Scientist: What surface does the binder cover on this bacterial PIN domain-containing protein?

Colleague: A patch where helices meet loops and strands, mixing hydrophobic and polar side chains. Structures and outcomes here are all computed, not measured, so real binding may differ.

Scientist: Here is the target: MMKILLDTHIAIWSVLDSEKLSDKARAIILDTDNEIYYSAASVWEITIKHMAHPEIFLFSGAHLEKGCEENGFQSLPICNKHAAELETLVRPQNAPPHKDPFDRMLLAQAKSEGMKFLTHDTLIPYYNEPFVISV

And the starting binder, a 93-residue minibinder: RERIYELIAIIRALKASGSNDPELYRELVRVLRLIYRELRDAGNEEALYYLERIMRKVRDKFKKDPNAKFTEEDLDEMMADAKVIEEYINELD

Here is the predicted structure of the unmutated complex.
């Protein structure tokens, strides 16, 4: 049984049953042997985006939370050990810049909790962490 | 509680349809996860045993062929296990 942490976009696409969710991602999420987690960091990110542009970005952090809970995904709060784990994340010197603090927190949480991290982001694989699953 | 009746209804719908409806499959997985969490949080190890049998059957069917249909035997076994789970849930009320 694997523990899988969803990145923010994968969580949204799962809740909305979006066609943007790849077949690979869908198969992993639908496997009942996997425990699926969503992070407070994702809810925080979406809350900020919704508050900044409520007329354009209609999907709220509360919508994400409700949809995830209704799908039986488990919430993952942010703990001190998750924040401390950030300093272990290393990028090669020549890797493209990665400035998204929410994605960095998600990666740190997955590493700290021994979870696989399901992501569509092309910059996350540059961390070279073995628990990252590109979908 | 309410989730166990949803599970029973989904199993009945699968039996009646005779097909692998992707929407019913997605609902099945959703409800199984919700019940699992509720039973785990309640510490109901007896009911969890039967729920995990259902979850393994669903996983094994899906992994072999995402378009596979549950046999009538599969659905009967899932229904029997669901009824046992219902008994354990109601027994503790």
């Amino acid at each position: 049984m694997m523990k899988i942490l969803l990145d923010t976009h994968i969580a949204i696409w799962s809740v909305l049953d979006s066609e943007k969710l790849s077949d690979k991602a869908r198969a992993i999420i639908l496997d009942t042997d996997n425990e699926i987690y969503y992070s407070a960091a994702s809810v925080w990110e979406i809350t900020i985006k919704h508050m900044a542009h409520p007329e354009i970005f209609l999907f709220s952090g509360a919508h994400l939370e409700k949809g995830c809970e209704e799908n039986g995904f488990q919430s993952l709060p942010i703990c001190n050990k998750h924040a401390a784990e950030l300093e272990t994340l290393v990028r090669p010197q020549n890797a493209p810049p990665h400035k998204d603090p929410f994605d960095r927190m998600l990666l740190a949480q997955a590493k700290s909790e021994g979870m696989k991290f399901l992501t569509h982001d092309t910059l996350i694989p540059y961390y070279n962490e073995p628990f990252v699953i590109s979908v | 509680r309410e989730r166990i009746y949803e599970l029973i209804a989904i199993i009945r719908a699968l039996k009646a349809s005779g097909s692998n409806d992707p929407e019913l499959y997605r609902e099945l997985v959703r409800v199984l996860r919700l019940i699992y969490r509720e039973l785990r949080d309640a510490g109901n190890e007896e009911a969890l045993y039967y729920l995990e049998r259902i979850m393994r059957k669903v996983r094994d069917k899906f992994k072999k062929d995402p378009n596979a249909k549950f046999t009538e035997e599969d659905l009967d076994e899932m229904m029997a296990d669901a009824k046992v789970i219902e008994e354990y849930i109601n027994e503790l009320d």

The first step is M55H, in the binder's third helix. What does the methionine touch?

Colleague: That is unknown, because the model cannot place the starting binder reliably. The mutation is predicted to impair binding. The placement stays uncertain, so contacts offer no explanation.

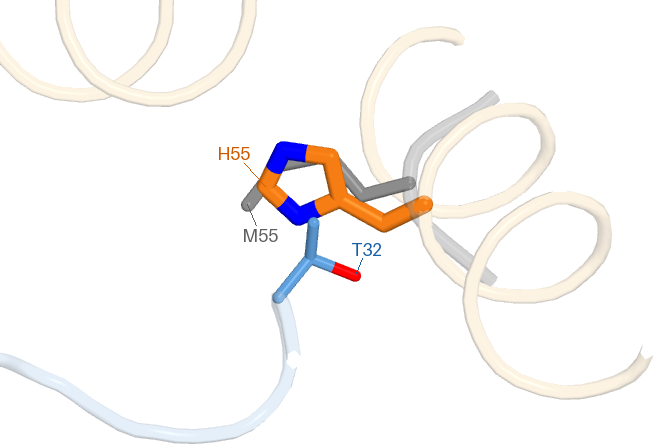
M55H near target T32, with the old side chain gray, the new one orange and target residues blue. In every panel, a dashed line is a polar contact in that particular model; some don't hold up in repeat predictions, and the text doesn't count them.

Scientist: What about R40A+F62L, in the second and third helices?

Colleague: Neither original residue has a known partner. The pair comes out behind in the prediction. Both side chains shrink, but with the complex still unresolved I cannot blame either.

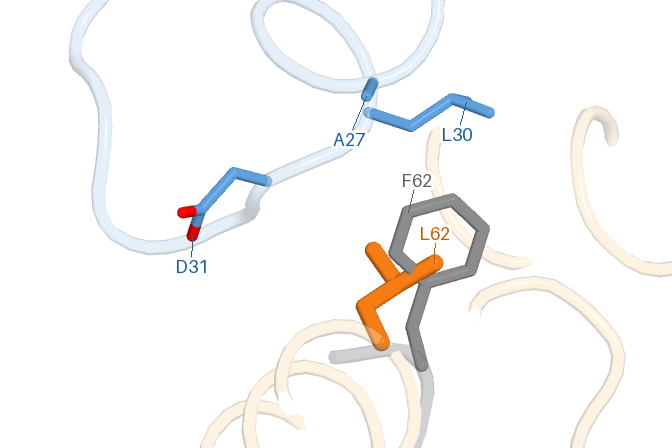
F62L with target A27, L30 and D31.

Scientist: And R26K+L34M, both in the second helix?

Colleague: Again there are no dependable contacts to start from. This variant is less likely to bind, by the model. The swaps preserve charge and hydrophobicity, respectively, and no clear interface emerges to explain the drop.

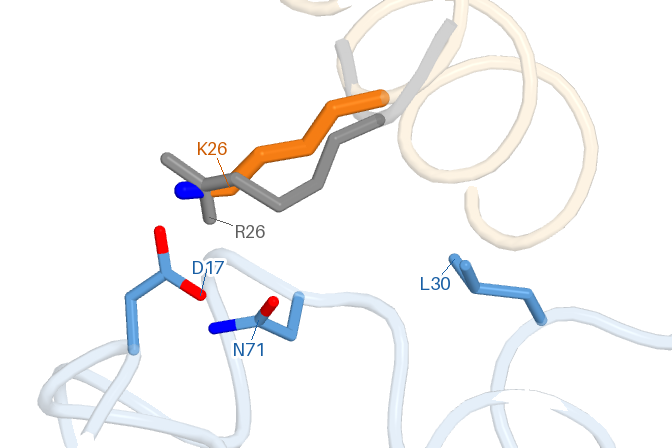
R26K with target D17, L30 and N71.

Scientist: Suppose F62V is made alone.

Colleague: The phenylalanine has no established contact, and predicted binding is about unchanged with valine. The binder still lacks a definite position, so the starting sequence remains the working design.

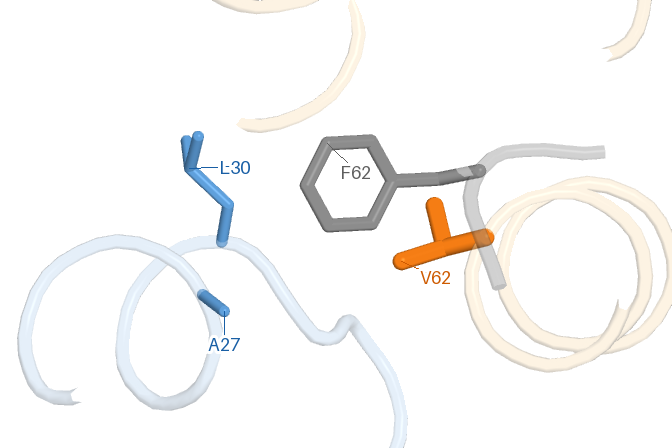
F62V with target A27 and L30.

Scientist: Then V29S+Y36E, in the second helix?

Colleague: These make two sites of unknown contact more polar. The step is expected to reduce affinity. Lost hydrophobic surface might matter, but there is no trustworthy complex to check that against.

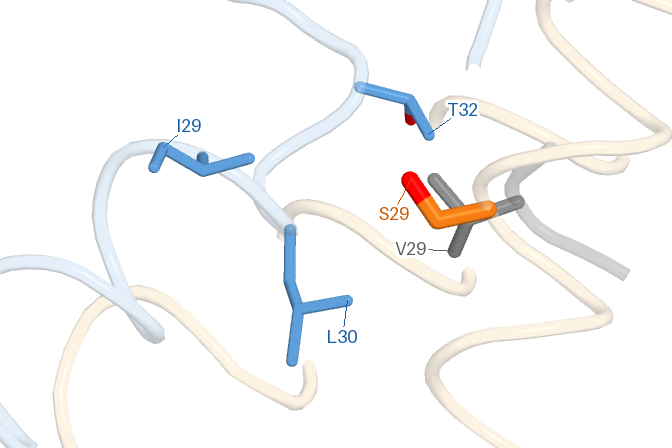
V29S with target I29, L30 and T32.

Scientist: How about E23K+Y25H, earlier in that helix?

Colleague: Neither old side chain has an assignable partner. Together the mutations are predicted to improve binding, and this becomes the working design. The binder now settles into place, with H25 against target L30, while K23 makes no lasting contact. The histidine's fit or the charge reversal could be responsible; this step cannot separate them.

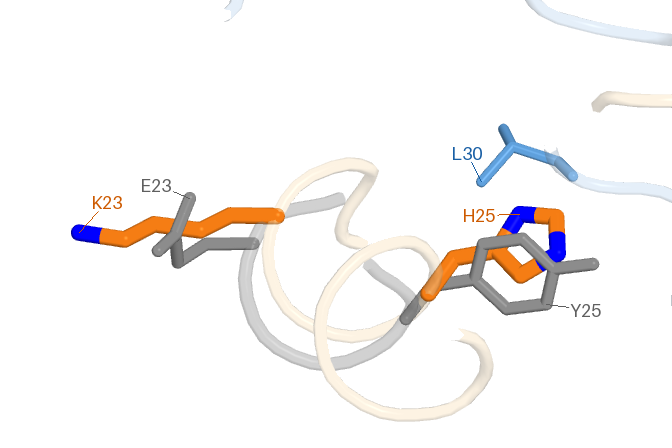
Y25H and E23K with target L30.

Scientist: From there, what does R30M+R33S do?

Colleague: Both arginines sit in the second helix. Binder R30 rests against target E70 and N71. Binder R33 hydrogen-bonds to the backbone of target I29, D31 and N34 and lies against G72. The pair comes out far behind in the prediction, and the binder loses its defined position. Serine is too short to replace those bonds, a plausible cause, though methionine may contribute.

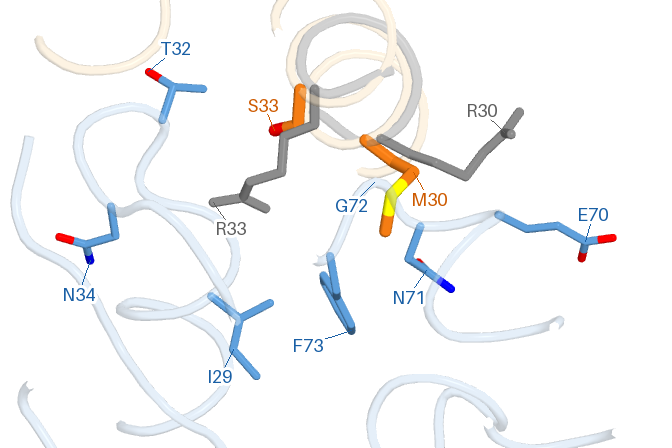
R33S and R30M, laid onto the earlier design's pose, with target I29, N34, E70, N71 and G72.

Scientist: What happens with E2R+R26W?

Colleague: Binder E2, in the first helix, has no regular partner. Binder R26 touches target L30 and forms a salt bridge with D17, but sits near the target's own R26, a like charge. The step is expected to enhance affinity, and both mutations join the working design. Binder R2 makes no stable contact either, while W26 nestles among target S14, L21, R26, I29 and L30. Covering that largely hydrophobic patch and removing the repulsion probably outweigh losing the salt bridge and binder R40's hydrogen bond to target Q74, although R2's share is not isolated.

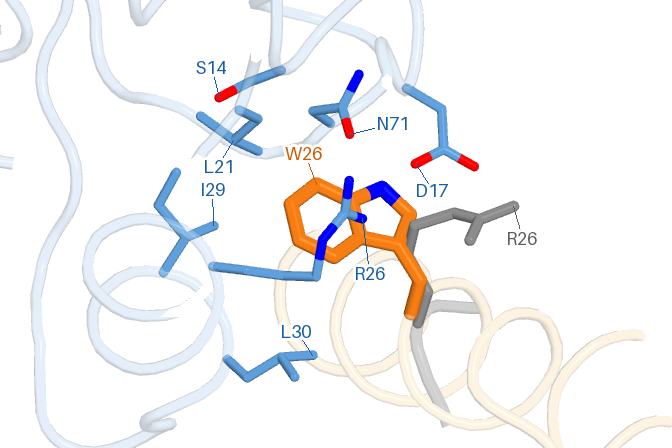
R26W with target S14, D17, L21, R26, I29 and L30.

Scientist: What about R37Q, further along the second helix?

Colleague: Binder R37 makes a salt bridge with target E69 and a hydrogen bond to the F73 backbone. The mutation comes out level in the prediction. Glutamine instead touches target G72 and bonds to its backbone, which may compensate. The working design keeps arginine, though its salt bridge looks dispensable.

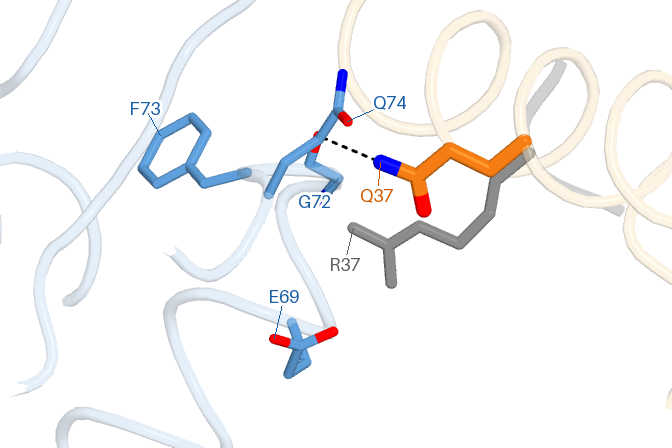
R37Q with target E69, G72, F73 and Q74.

Scientist: And W26H, a smaller ring?

Colleague: The tryptophan covers the patch around target L21, I29 and L30. With histidine the design is much less likely to bind, by the model. H26 hydrogen-bonds to target N71, and binder R40 regains its bond to Q74, but the broad packing disappears. I infer that these polar contacts cannot replace a large hydrophobic face.

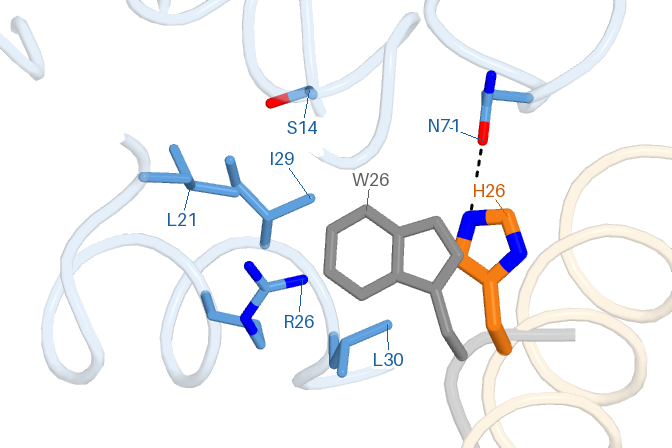
W26H with target S14, L21, R26, I29, L30 and N71.

Scientist: How does R33H+R56N fare?

Colleague: Binder R33 holds the target backbone at I29, D31 and N34, whereas R56, in the third helix, has no consistent partner. The combination is predicted to impair binding severely, and the model can no longer place the binder. Suspicion falls on the shorter reach of histidine, but R56N changes alongside it.

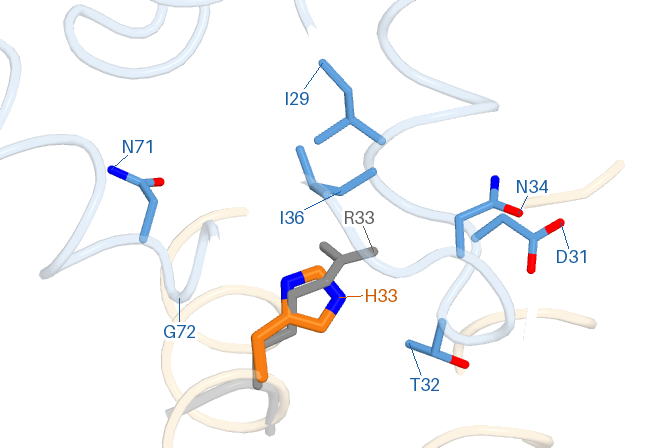
R33H with target I29, D31, N34 and G72.

Scientist: Consider L34Y+R40Y, both in the second helix.

Colleague: Binder L34 lies against target E70 and G72, and R40 only grazes Q74. Affinity is expected to fall. Y34 sits against target E69 and E70, while Y40 finds no lasting partner. Elsewhere, binder H25, R33 and R37 pick up contacts with target L30, I36 and Q74, respectively, and binder R30 leaves E70. The bulkier ring at 34 may shift the helix, though either tyrosine could carry the cost.

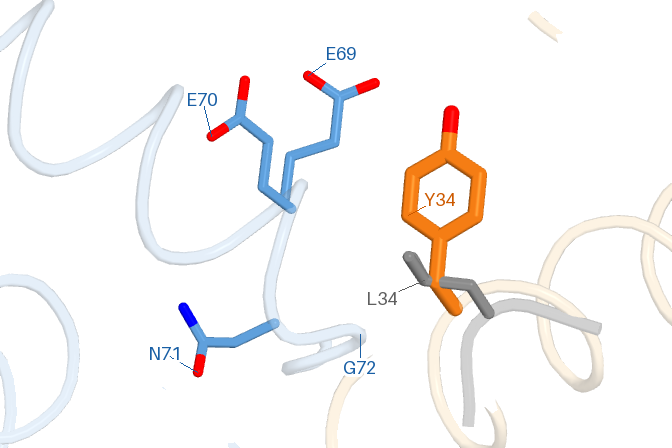
L34Y with target E69, E70, N71 and G72.

Scientist: What if the pairing is V29W+L34Y?

Colleague: Binder V29 fits against target L30 and T32, with L34 again beside E70 and G72. This variant falls far behind in the prediction, with no reliable arrangement left. Since the previous Y34 variant stays docked, tryptophan may be too large for valine's place, alone or combined with the tyrosine.

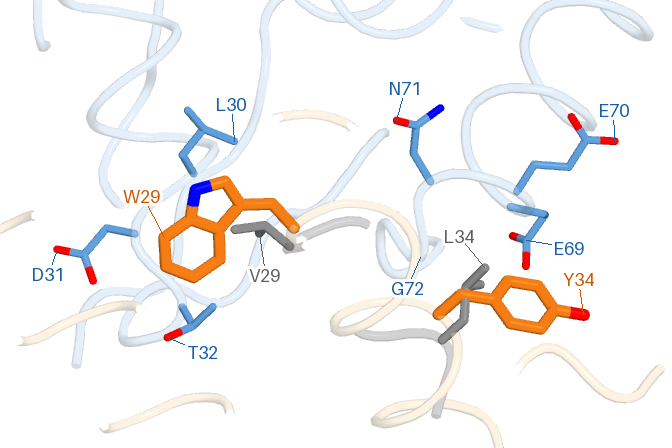
V29W and L34Y with target L30, T32, E69, E70 and G72.

Scientist: And E73R, in the binder's fourth helix?

Colleague: That glutamate has no persistent contact with the target. Reversing its charge leaves expected affinity about the same. Arginine finds no partner either, which probably explains the indifference, and the working design keeps E73.

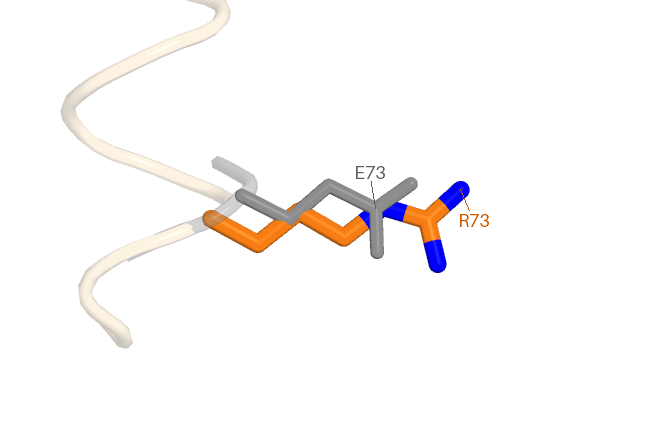
E73R, with no target residue close enough to be drawn.

Scientist: What does R33V do by itself?

Colleague: It replaces the arginine that bonds to the target backbone and touches G72. The mutation is expected to reduce affinity sharply, and the docking becomes uncertain. Valine's side chain cannot donate hydrogen bonds, and this time no companion mutation shares the blame.

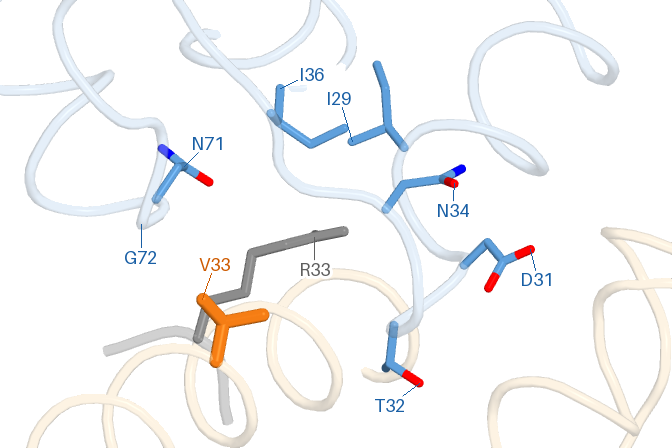
R33V with target I29, D31, N34 and G72.

Scientist: Glutamine can donate them. What about R33Q?

Colleague: The same bonds to target I29, D31 and N34 are at stake. This variant is far less likely to bind, by the model, and again has no settled position. Polarity alone seems insufficient. Arginine's length and charged guanidinium group, able to reach several backbone oxygens at once, would explain why serine, histidine, valine and glutamine variants all fare poorly.

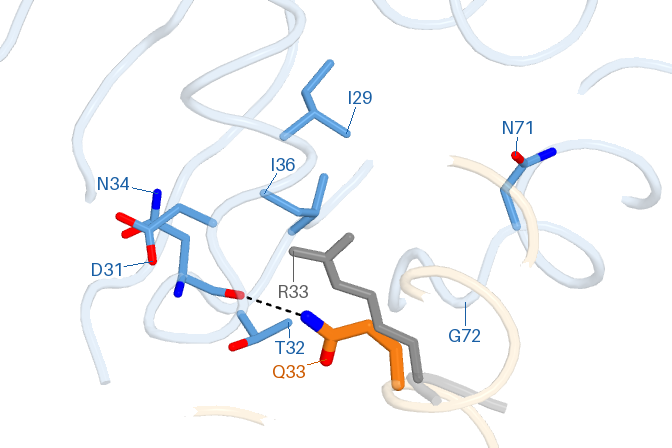
R33Q with target I29, D31, N34 and G72.

Scientist: And R30S?

Colleague: Binder R30 leans on target E70 and N71. The mutation is predicted to improve binding greatly and enters the working design. S30 sits against target N71 and hydrogen-bonds to it, and binder W26 gains a bond to N71 too. The smaller side chain may let both engage the asparagine. It also suggests that R30M+R33S suffers mainly from losing R33, though methionine is never tested alone.

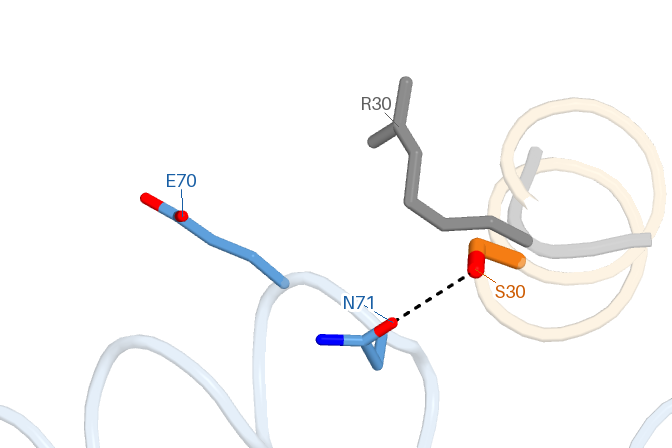
R30S with target E70 and N71.

Scientist: Which design is best overall?

Colleague: That one, carrying E2R+E23K+Y25H+R26W+R30S. It comes out far ahead of the start in the prediction, with a confidently modelled interface.

Its sequence is: RRRIYELIAIIRALKASGSNDPKLHWELVSVLRLIYRELRDAGNEEALYYLERIMRKVRDKFKKDPNAKFTEEDLDEMMADAKVIEEYINELD

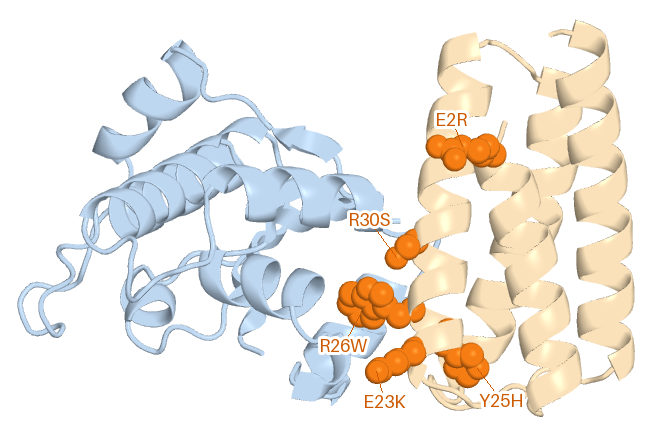
The final complex, with the target pale blue, the binder pale orange and side chains that differ from the start as orange spheres.

Scientist: So what does this target want from a binder?

Colleague: The predictions favor an interface carried mainly by the second helix. Binder position 26 wants a large aromatic residue, with tryptophan covering target S14, S18, L21, R26, I29 and L30. Position 33 wants arginine to grip the backbone of target I29, D31 and N34. Position 30 does best with a small polar serine, which joins W26 in bonding to target N71.

Around these, binder V29 meets target L30 and T32, and binder L34 meets G72. Position 37 accepts arginine or glutamine, each bonding to nearby target backbone. From the third helix, M55 and V58 contact target T32, M55 also through a backbone hydrogen bond, and R59 forms a salt bridge with target D33. Those contacts are largely untested in a docked design.

The predictions argue against replacing binder R33 or trading W26 for a small polar ring. Bulky aromatics at binder positions 29 and 34 also look best avoided, though that evidence comes only from paired mutations.